Scientist: The target is an MmcQ/YjbR family DNA-binding protein from Bacteroidota. Its site spans strands and loops, mixing lysines and arginines with methionines and aromatic residues.

The target sequence is: MEEQYFNEIRKRFCSNATEIEEGKMMSFEAIKYKRKVFAFFTGNKKMVFKLGKEFNPDTQDFDINVFNPYVKRAPFNGWFEVPYSAKEYWPTLTEKSLSLLKSEM

The starting minibinder, 87 residues long, is: NNNGPPTPAHMEVVRIFTRIMDKHERRLNRLEREGELQREILDDTESELDFMEEQVEDLPSSVRRILQRRIRRVKRLVARLRRILRQ

Predicted structure:
Amino acid sequence: MEEQYFNEIRKRFCSNATEIEEGKMMSFEAIKYKRKVFAFFTGNKKMVFKLGKEFNPDTQDFDINVFNPYVKRAPFNGWFEVPYSAKEYWPTLTEKSLSLLKSEM
Amino acid sequence: NNNGPPTPAHMEVVRIFTRIMDKHERRLNRLEREGELQREILDDTESELDFMEEQVEDLPSSVRRILQRRIRRVKRLVARLRRILRQ
Repeated sequence: MEEQYFNEIRKRFCSNATEIEEGKMMSFEAIKYKRKVFAFFTGNKKMVFKLGKEFNPDTQDFDINVFNPYVKRAPFNGWFEVPYSAKEYWPTLTEKSLSLLKSEM
Repeated sequence: NNNGPPTPAHMEVVRIFTRIMDKHERRLNRLEREGELQREILDDTESELDFMEEQVEDLPSSVRRILQRRIRRVKRLVARLRRILRQ
């Protein structure tokens, strides 16, 4: 259910542009634009998005938290995880992260 | 562009990222030796290196340069192995 919905989102984005491809991030299934990952699906049944260091998850009215797989008190972030319970935001956040990556290239 | 002394949190990032990069180097060298290298593994490794490279940009310059040097070393390994796979 969770992975199936991620796969539907990924398929939709890949079908809309040749520069958008399936891929991997830390062994998780991911979405890439020009070989750079901007979103992926974790084994914890959440999507993770690159939204940038200026993004403040605390101002959002849905469940979204900093993603850091390495260090509990990382001095930096820019990637955020969103559980399936907030799946209505997954498509919009996928588009937002894609737009951010395009603006950085 | 942080020129202050590294904090304990910064040193923890150094330790963890170094361990991860050592693991990638060992795995890639093993897979090359065994003839089991695949493009997908190189792509996965490069994606994690890009992730780490982004995370290190705001570290104090001394620790940032150390990690950037290691990231570049593993990226050079990935590039060499991609050329081998195309042959």

Colleague: The structures and every effect on binding here are computed, reflecting a model's judgment of the interface rather than a measurement. The binder's helix 2 makes most of the starting contacts, with helix 1 resting against a target loop.

Scientist: What does the first trial, E54M/L59F, do to the starting design?

Colleague: It is strongly disfavored by the calculation. On helix 2, binder E54 forms a salt bridge with target K50 and a hydrogen bond with W79, while binder loop residue L59 only grazes target P75. Losing the carboxylate may matter, but the variant cannot be placed reliably.

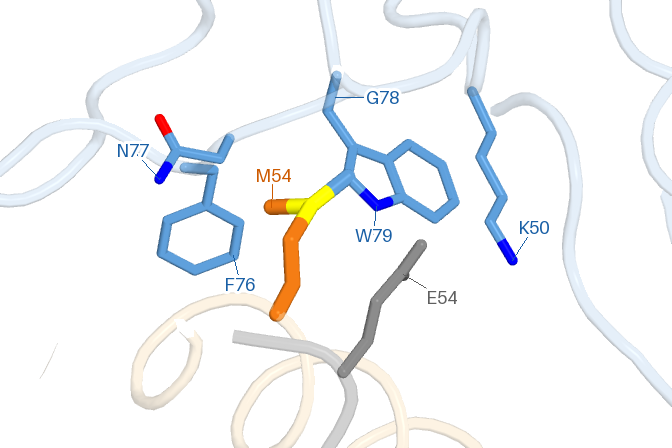
E54M near target K50 and W79, with the old side chain gray, the new one orange and target residues blue. The close-ups each come from a single predicted structure, whose polar contacts are dashed; the text counts only contacts that most of the models share.

Scientist: What about F51H/R82H?

Colleague: Predicted affinity falls sharply, and the binding position becomes uncertain. Binder F51 sits against target M25, P69, Y70 and W79, a patch that probably suits polar histidine poorly. Removing helix 3's positive R82 from beside target R35 does not rescue the pair.

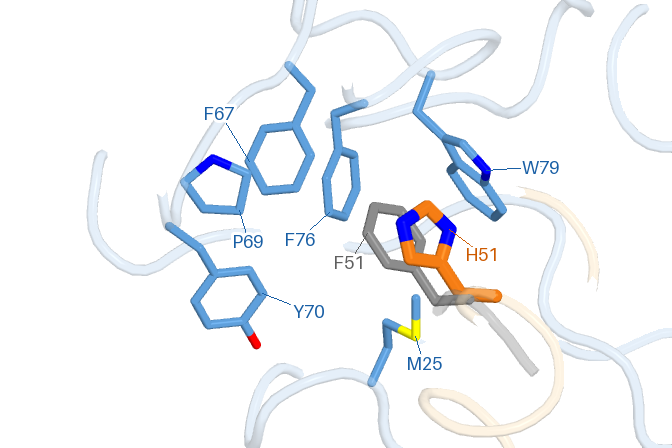
F51H among target M25, P69, Y70 and W79.

Scientist: And E48R/E54K?

Colleague: That is predicted to destabilize the complex greatly. Binder E48 originally touches target M26 and hydrogen-bonds to Y70, while binder E54 pairs with target K50. No dependable arrangement emerges, plausibly because two new positive charges face an already basic surface.

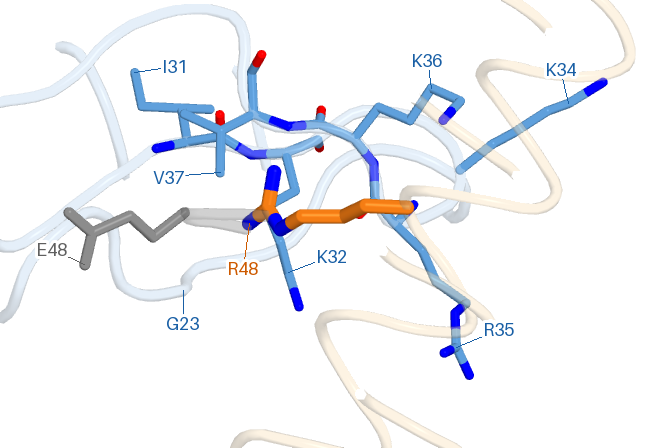
E48R, overlaid on the earlier design's pose, with target K32, R35 and K36.

Scientist: How does E12P/M52F fare?

Colleague: Predicted affinity falls. Binder F52 gains packing against target Y70, but P12 nearly loses target V71, and binder D44 loses its hydrogen bonds to the target backbone. Proline may disturb helix 1, though neither edit is tested alone.

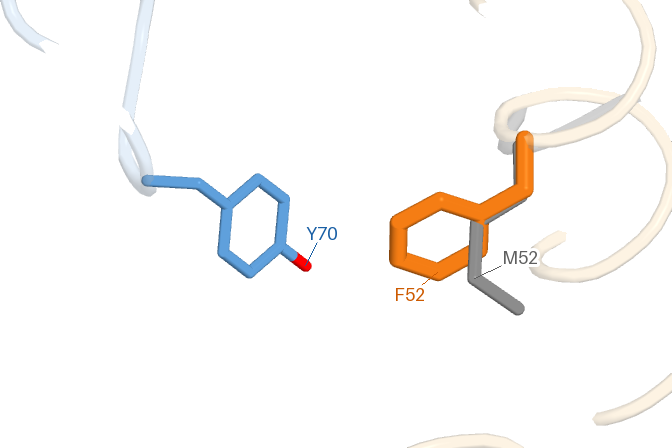
M52F beside target Y70.

Scientist: What happens with E48D/L81G?

Colleague: It is favored by the calculation and becomes the current lead. The shorter D48 hydrogen-bonds to the backbone of target M26 instead of to Y70. The binder shifts, its I20 moving from target Y70 to M26 and its D44 engaging target K32 and the K24 backbone. Position 81 on helix 3 has no persistent contact before or after, but could contribute indirectly.

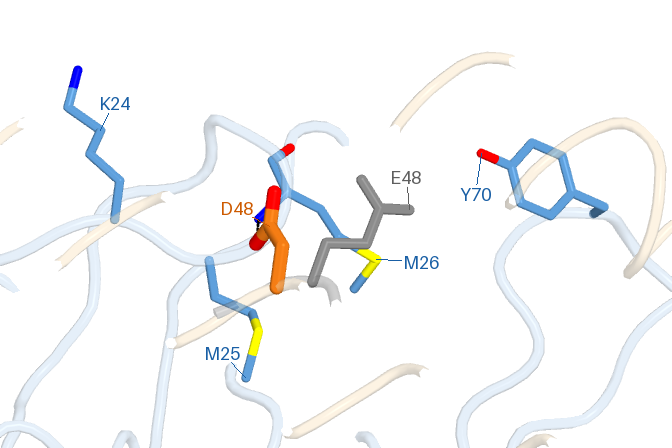
E48D with target K24, M25, M26 and Y70.

Scientist: From that lead, what does D43E/Q55S do?

Colleague: It is predicted to destabilize the complex. Binder E43 reaches target K32 but also approaches the like-charged E21, and binder D44 and S47 lose their bonds to that lysine. Further along helix 2, S55 still touches target F76 but seems too short for glutamine's bond to the N77 backbone.

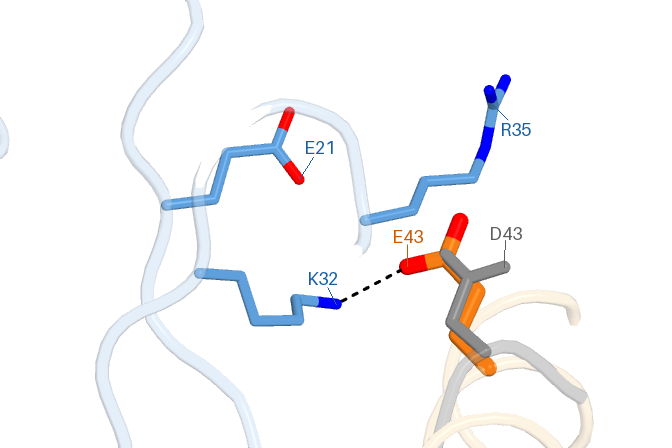
D43E near target E21, K32 and R35.

Scientist: What about D50E/E54K?

Colleague: Predicted affinity falls steeply, leaving no trustworthy pose. Binder D50 and E54 normally pair with target K36 and K50, respectively. D50E preserves the charge, so the reversal at 54 is the likelier cause.

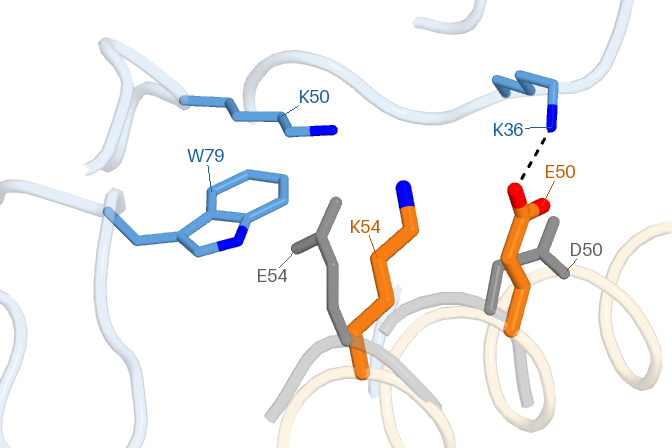
E54K and D50E with target K36, K50 and W79.

Scientist: And V13L/D58N?

Colleague: The calculation disfavors it. On helix 1, L13 keeps valine's contact with target F76 but loses A74. Neutral N58 gives up aspartate's salt bridge to target K53 and hydrogen bond to N77. Either change could be responsible.

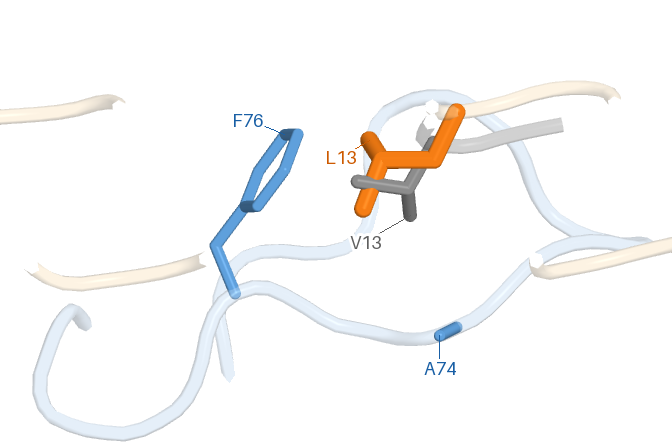
V13L beside target A74 and F76.

Scientist: How does V13L/Q55D compare with the current lead?

Colleague: It is strongly disfavored. Binder D55 hydrogen-bonds to target N77 but lacks glutamine's packing against F76. Binder residues 13 and 17 move to target Y70, and binder F51 also loses target F76, suggesting that leaving this ring is costly.

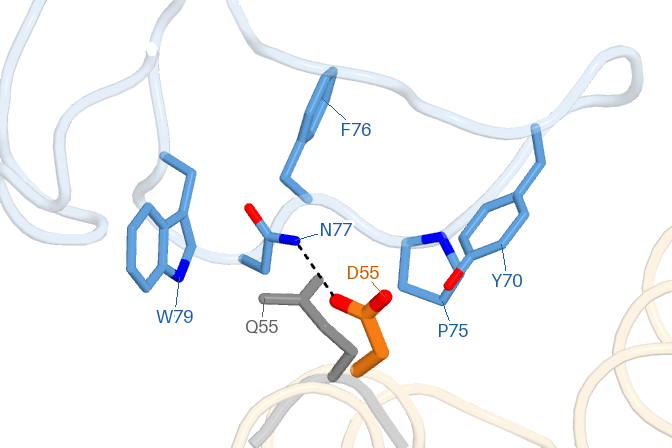
Q55D with target Y70, F76 and N77.

Scientist: What comes of H24M/D48Y?

Colleague: Predicted affinity is about unchanged, so the current lead stays. Binder Y48 touches target M26 and trades the bond to its backbone for one to Y70. Helix 1 regains packing on target Y70 while binder D44 loses polar contacts, changes that may cancel. Binder position 24 has no lasting contact either way.

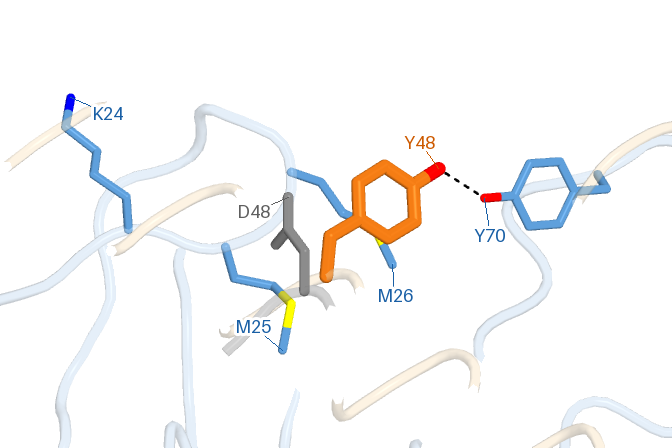
D48Y near target M26 and Y70.

Scientist: And the trial with E12A/S47N?

Colleague: Predicted affinity rises, and both edits carry forward. Binder S47 hydrogen-bonds to target K32, whereas N47 bonds to the backbone of target R35 and V37 and nestles against K36 and V37. An amide can both donate and accept hydrogen bonds, which may suit this exposed backbone and offset salt bridges lost nearby. Binder A12 keeps its predecessor's contact with target R73 and might also help by favoring a helix.

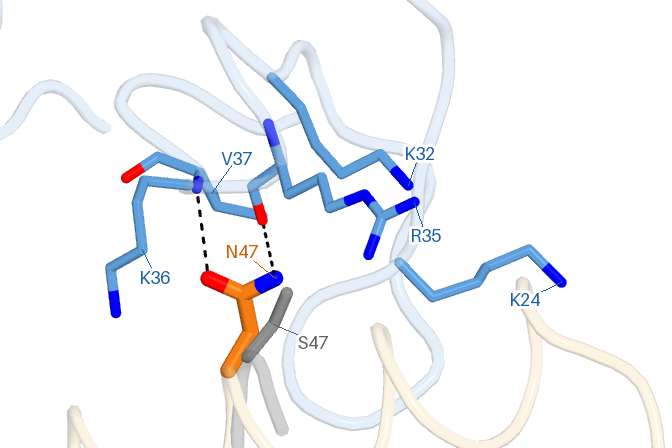
S47N with target K32, R35, K36 and V37.

Scientist: What does I16D/R82N do?

Colleague: It is predicted to stabilize the complex and becomes the current lead. Binder position 16 exchanges packing on target Y70 for a salt bridge with R73. On helix 3, N82 hydrogen-bonds to target R35, where arginine puts like charges together. Both plausibly suit the basic surface, and their contributions cannot be separated.

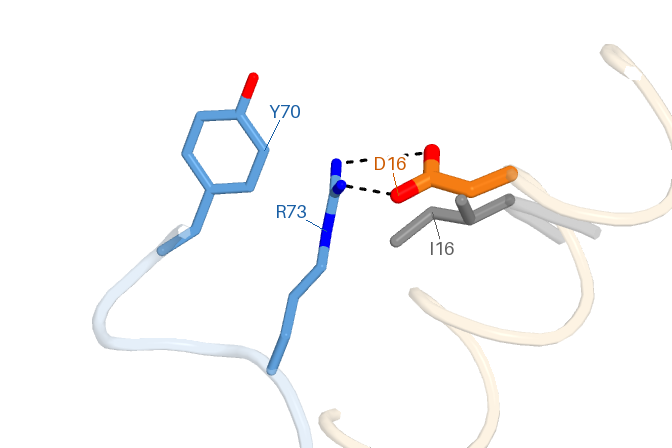
I16D near target Y70 and R73.

Scientist: How about I20V/E54Y?

Colleague: The calculation is essentially indifferent, and neither edit is kept. Binder V20 still touches target M26. Y54 loses glutamate's salt bridge but lies against target K50, K53, G78 and W79, with hydrogen bonds to K53. That broader contact may compensate, so an acid at 54 does not appear essential.

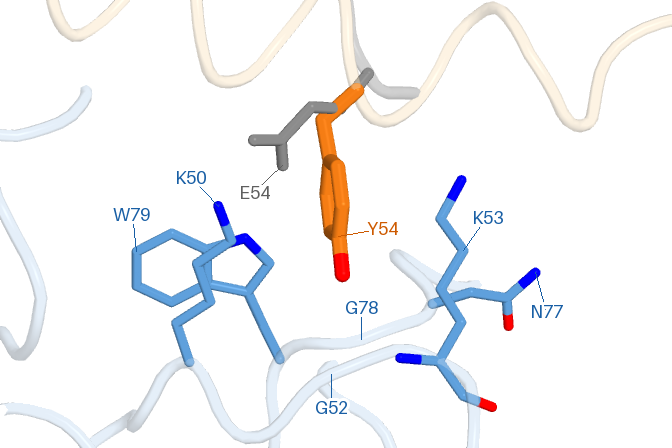
E54Y among target K50, K53, G78 and W79.

Scientist: What happens with F51Y/Q55M?

Colleague: Predicted affinity falls. Both positions lose target F76, and binder M55 touches target N68 instead of bonding to the N77 backbone. The binder shifts, with helix 1 moving toward target Y70 and losing its salt bridge to R73. Either the added hydroxyl or the missing amide could drive this.

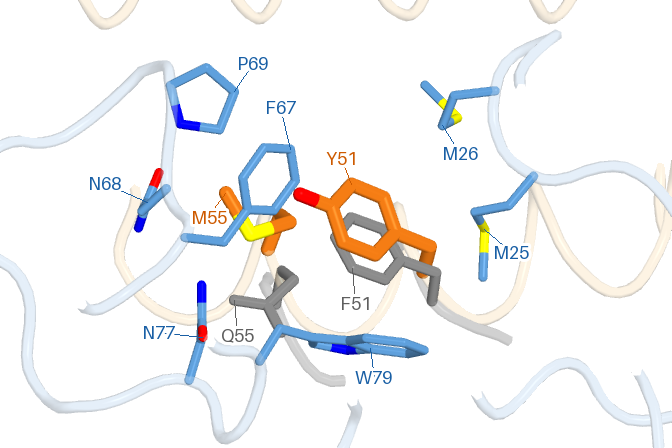
F51Y and Q55M with target M25, M26, N68, N77 and W79.

Scientist: And E54R/Q55K?

Colleague: The pair is predicted to destabilize the complex severely. Binder R54 bonds to the backbone of target N77 in place of K50 and W79, and binder K55 merely brushes target A74. Binder D16 also loses target R73. Added positive charge near the target's lysines is a plausible cause.

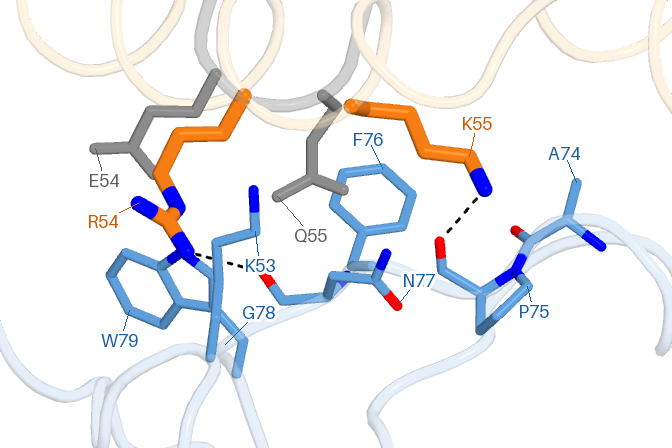
Q55K and E54R near target K53, A74, F76 and N77.

Scientist: What does the calculation make of N47Y/Q55W?

Colleague: It strongly disfavors them and finds no reliable placement. Binder N47 and Q55 both hydrogen-bond to the target backbone, and bulky rings probably cannot reproduce those close fits.

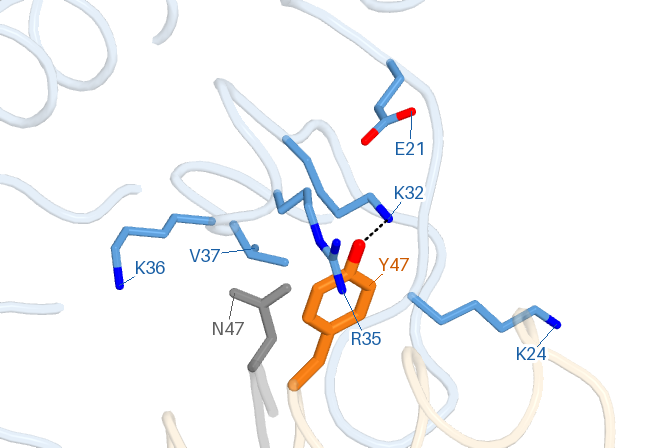
N47Y with target K32, R35, K36 and V37.

Scientist: What about D16N/N47W?

Colleague: Predicted affinity falls a long way. The edits remove the charge that pairs with target R73 and the amide that bonds to target R35 and V37. Tryptophan may also crowd the strand, but the modelled complex is too uncertain to tell.

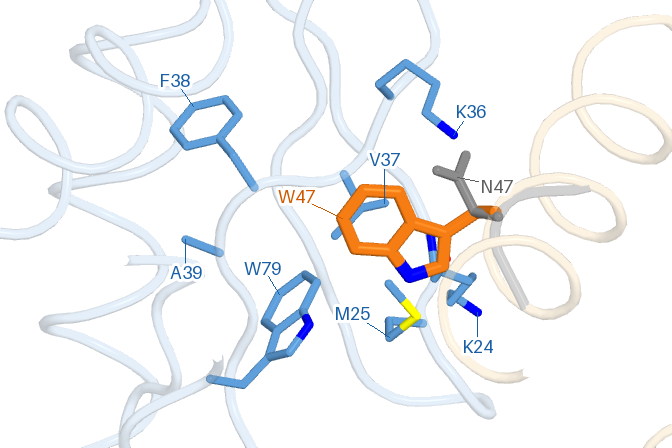
N47W, overlaid on the earlier design's pose, with target M25, K36, V37 and W79.

Scientist: And V13L/D44L?

Colleague: It is disfavored by the calculation. Binder L44 still touches target K24, but its side chain cannot make aspartate's hydrogen bond to the backbone. Binder L13 again loses target A74. Every trial containing V13L fares worse, though it never appears alone.

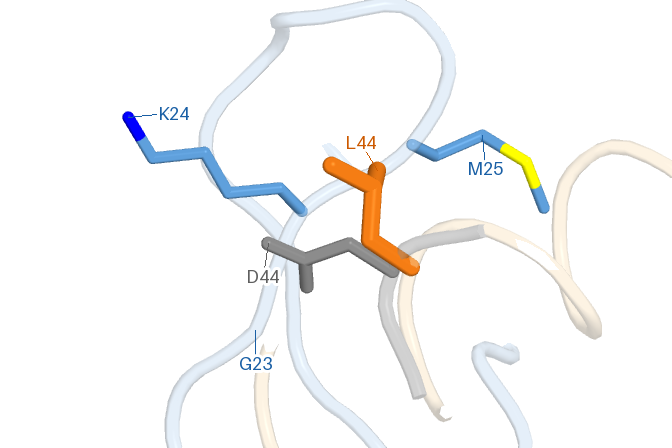
D44L beside target G23, K24 and M25.

Scientist: Which design is best overall?

Colleague: The one carrying E12A/I16D/S47N/E48D/L81G/R82N. The calculation strongly favors it over the start and models its interface confidently.

Its sequence is: NNNGPPTPAHMAVVRDFTRIMDKHERRLNRLEREGELQREILDDTENDLDFMEEQVEDLPSSVRRILQRRIRRVKRLVARGNRILRQ

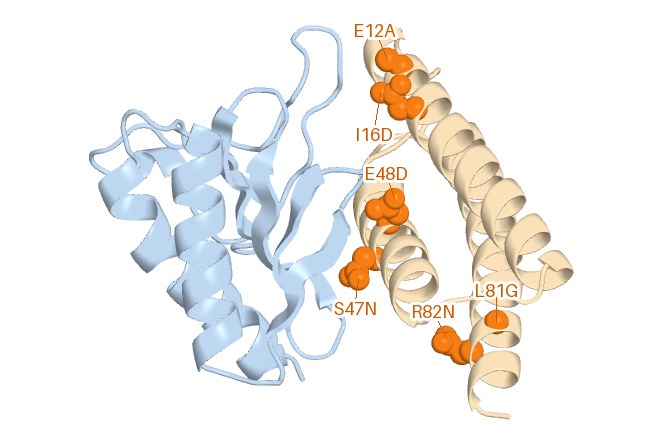
The whole final complex, with the target pale blue, the binder pale orange and side chains that differ from the start as orange spheres.

Scientist: So what does this target want from a binder?

Colleague: The predictions favor a hydrophobic center, with binder F51 against target M25, M26, F67, F76 and W79, supported by binder V13 and F17 on target F76 and binder I20 on target M26. Around it they favor acids: binder D16, D43, D50, E54 and D58 meet target R73, K32, K36, K50 and K53, respectively. Binder D44, N47, D48 and Q55 supply acids and amides that hydrogen-bond to the target backbone, while neutral N82 suits target R35.

Tyrosine appears tolerated at binder positions 48 and 54. The predictions argue against positive charges at 48, 54 and 55, large rings at 47, more polar rings at 51, leucine at 13 and proline at 12. Because the edits come in pairs, each of these preferences remains an inference.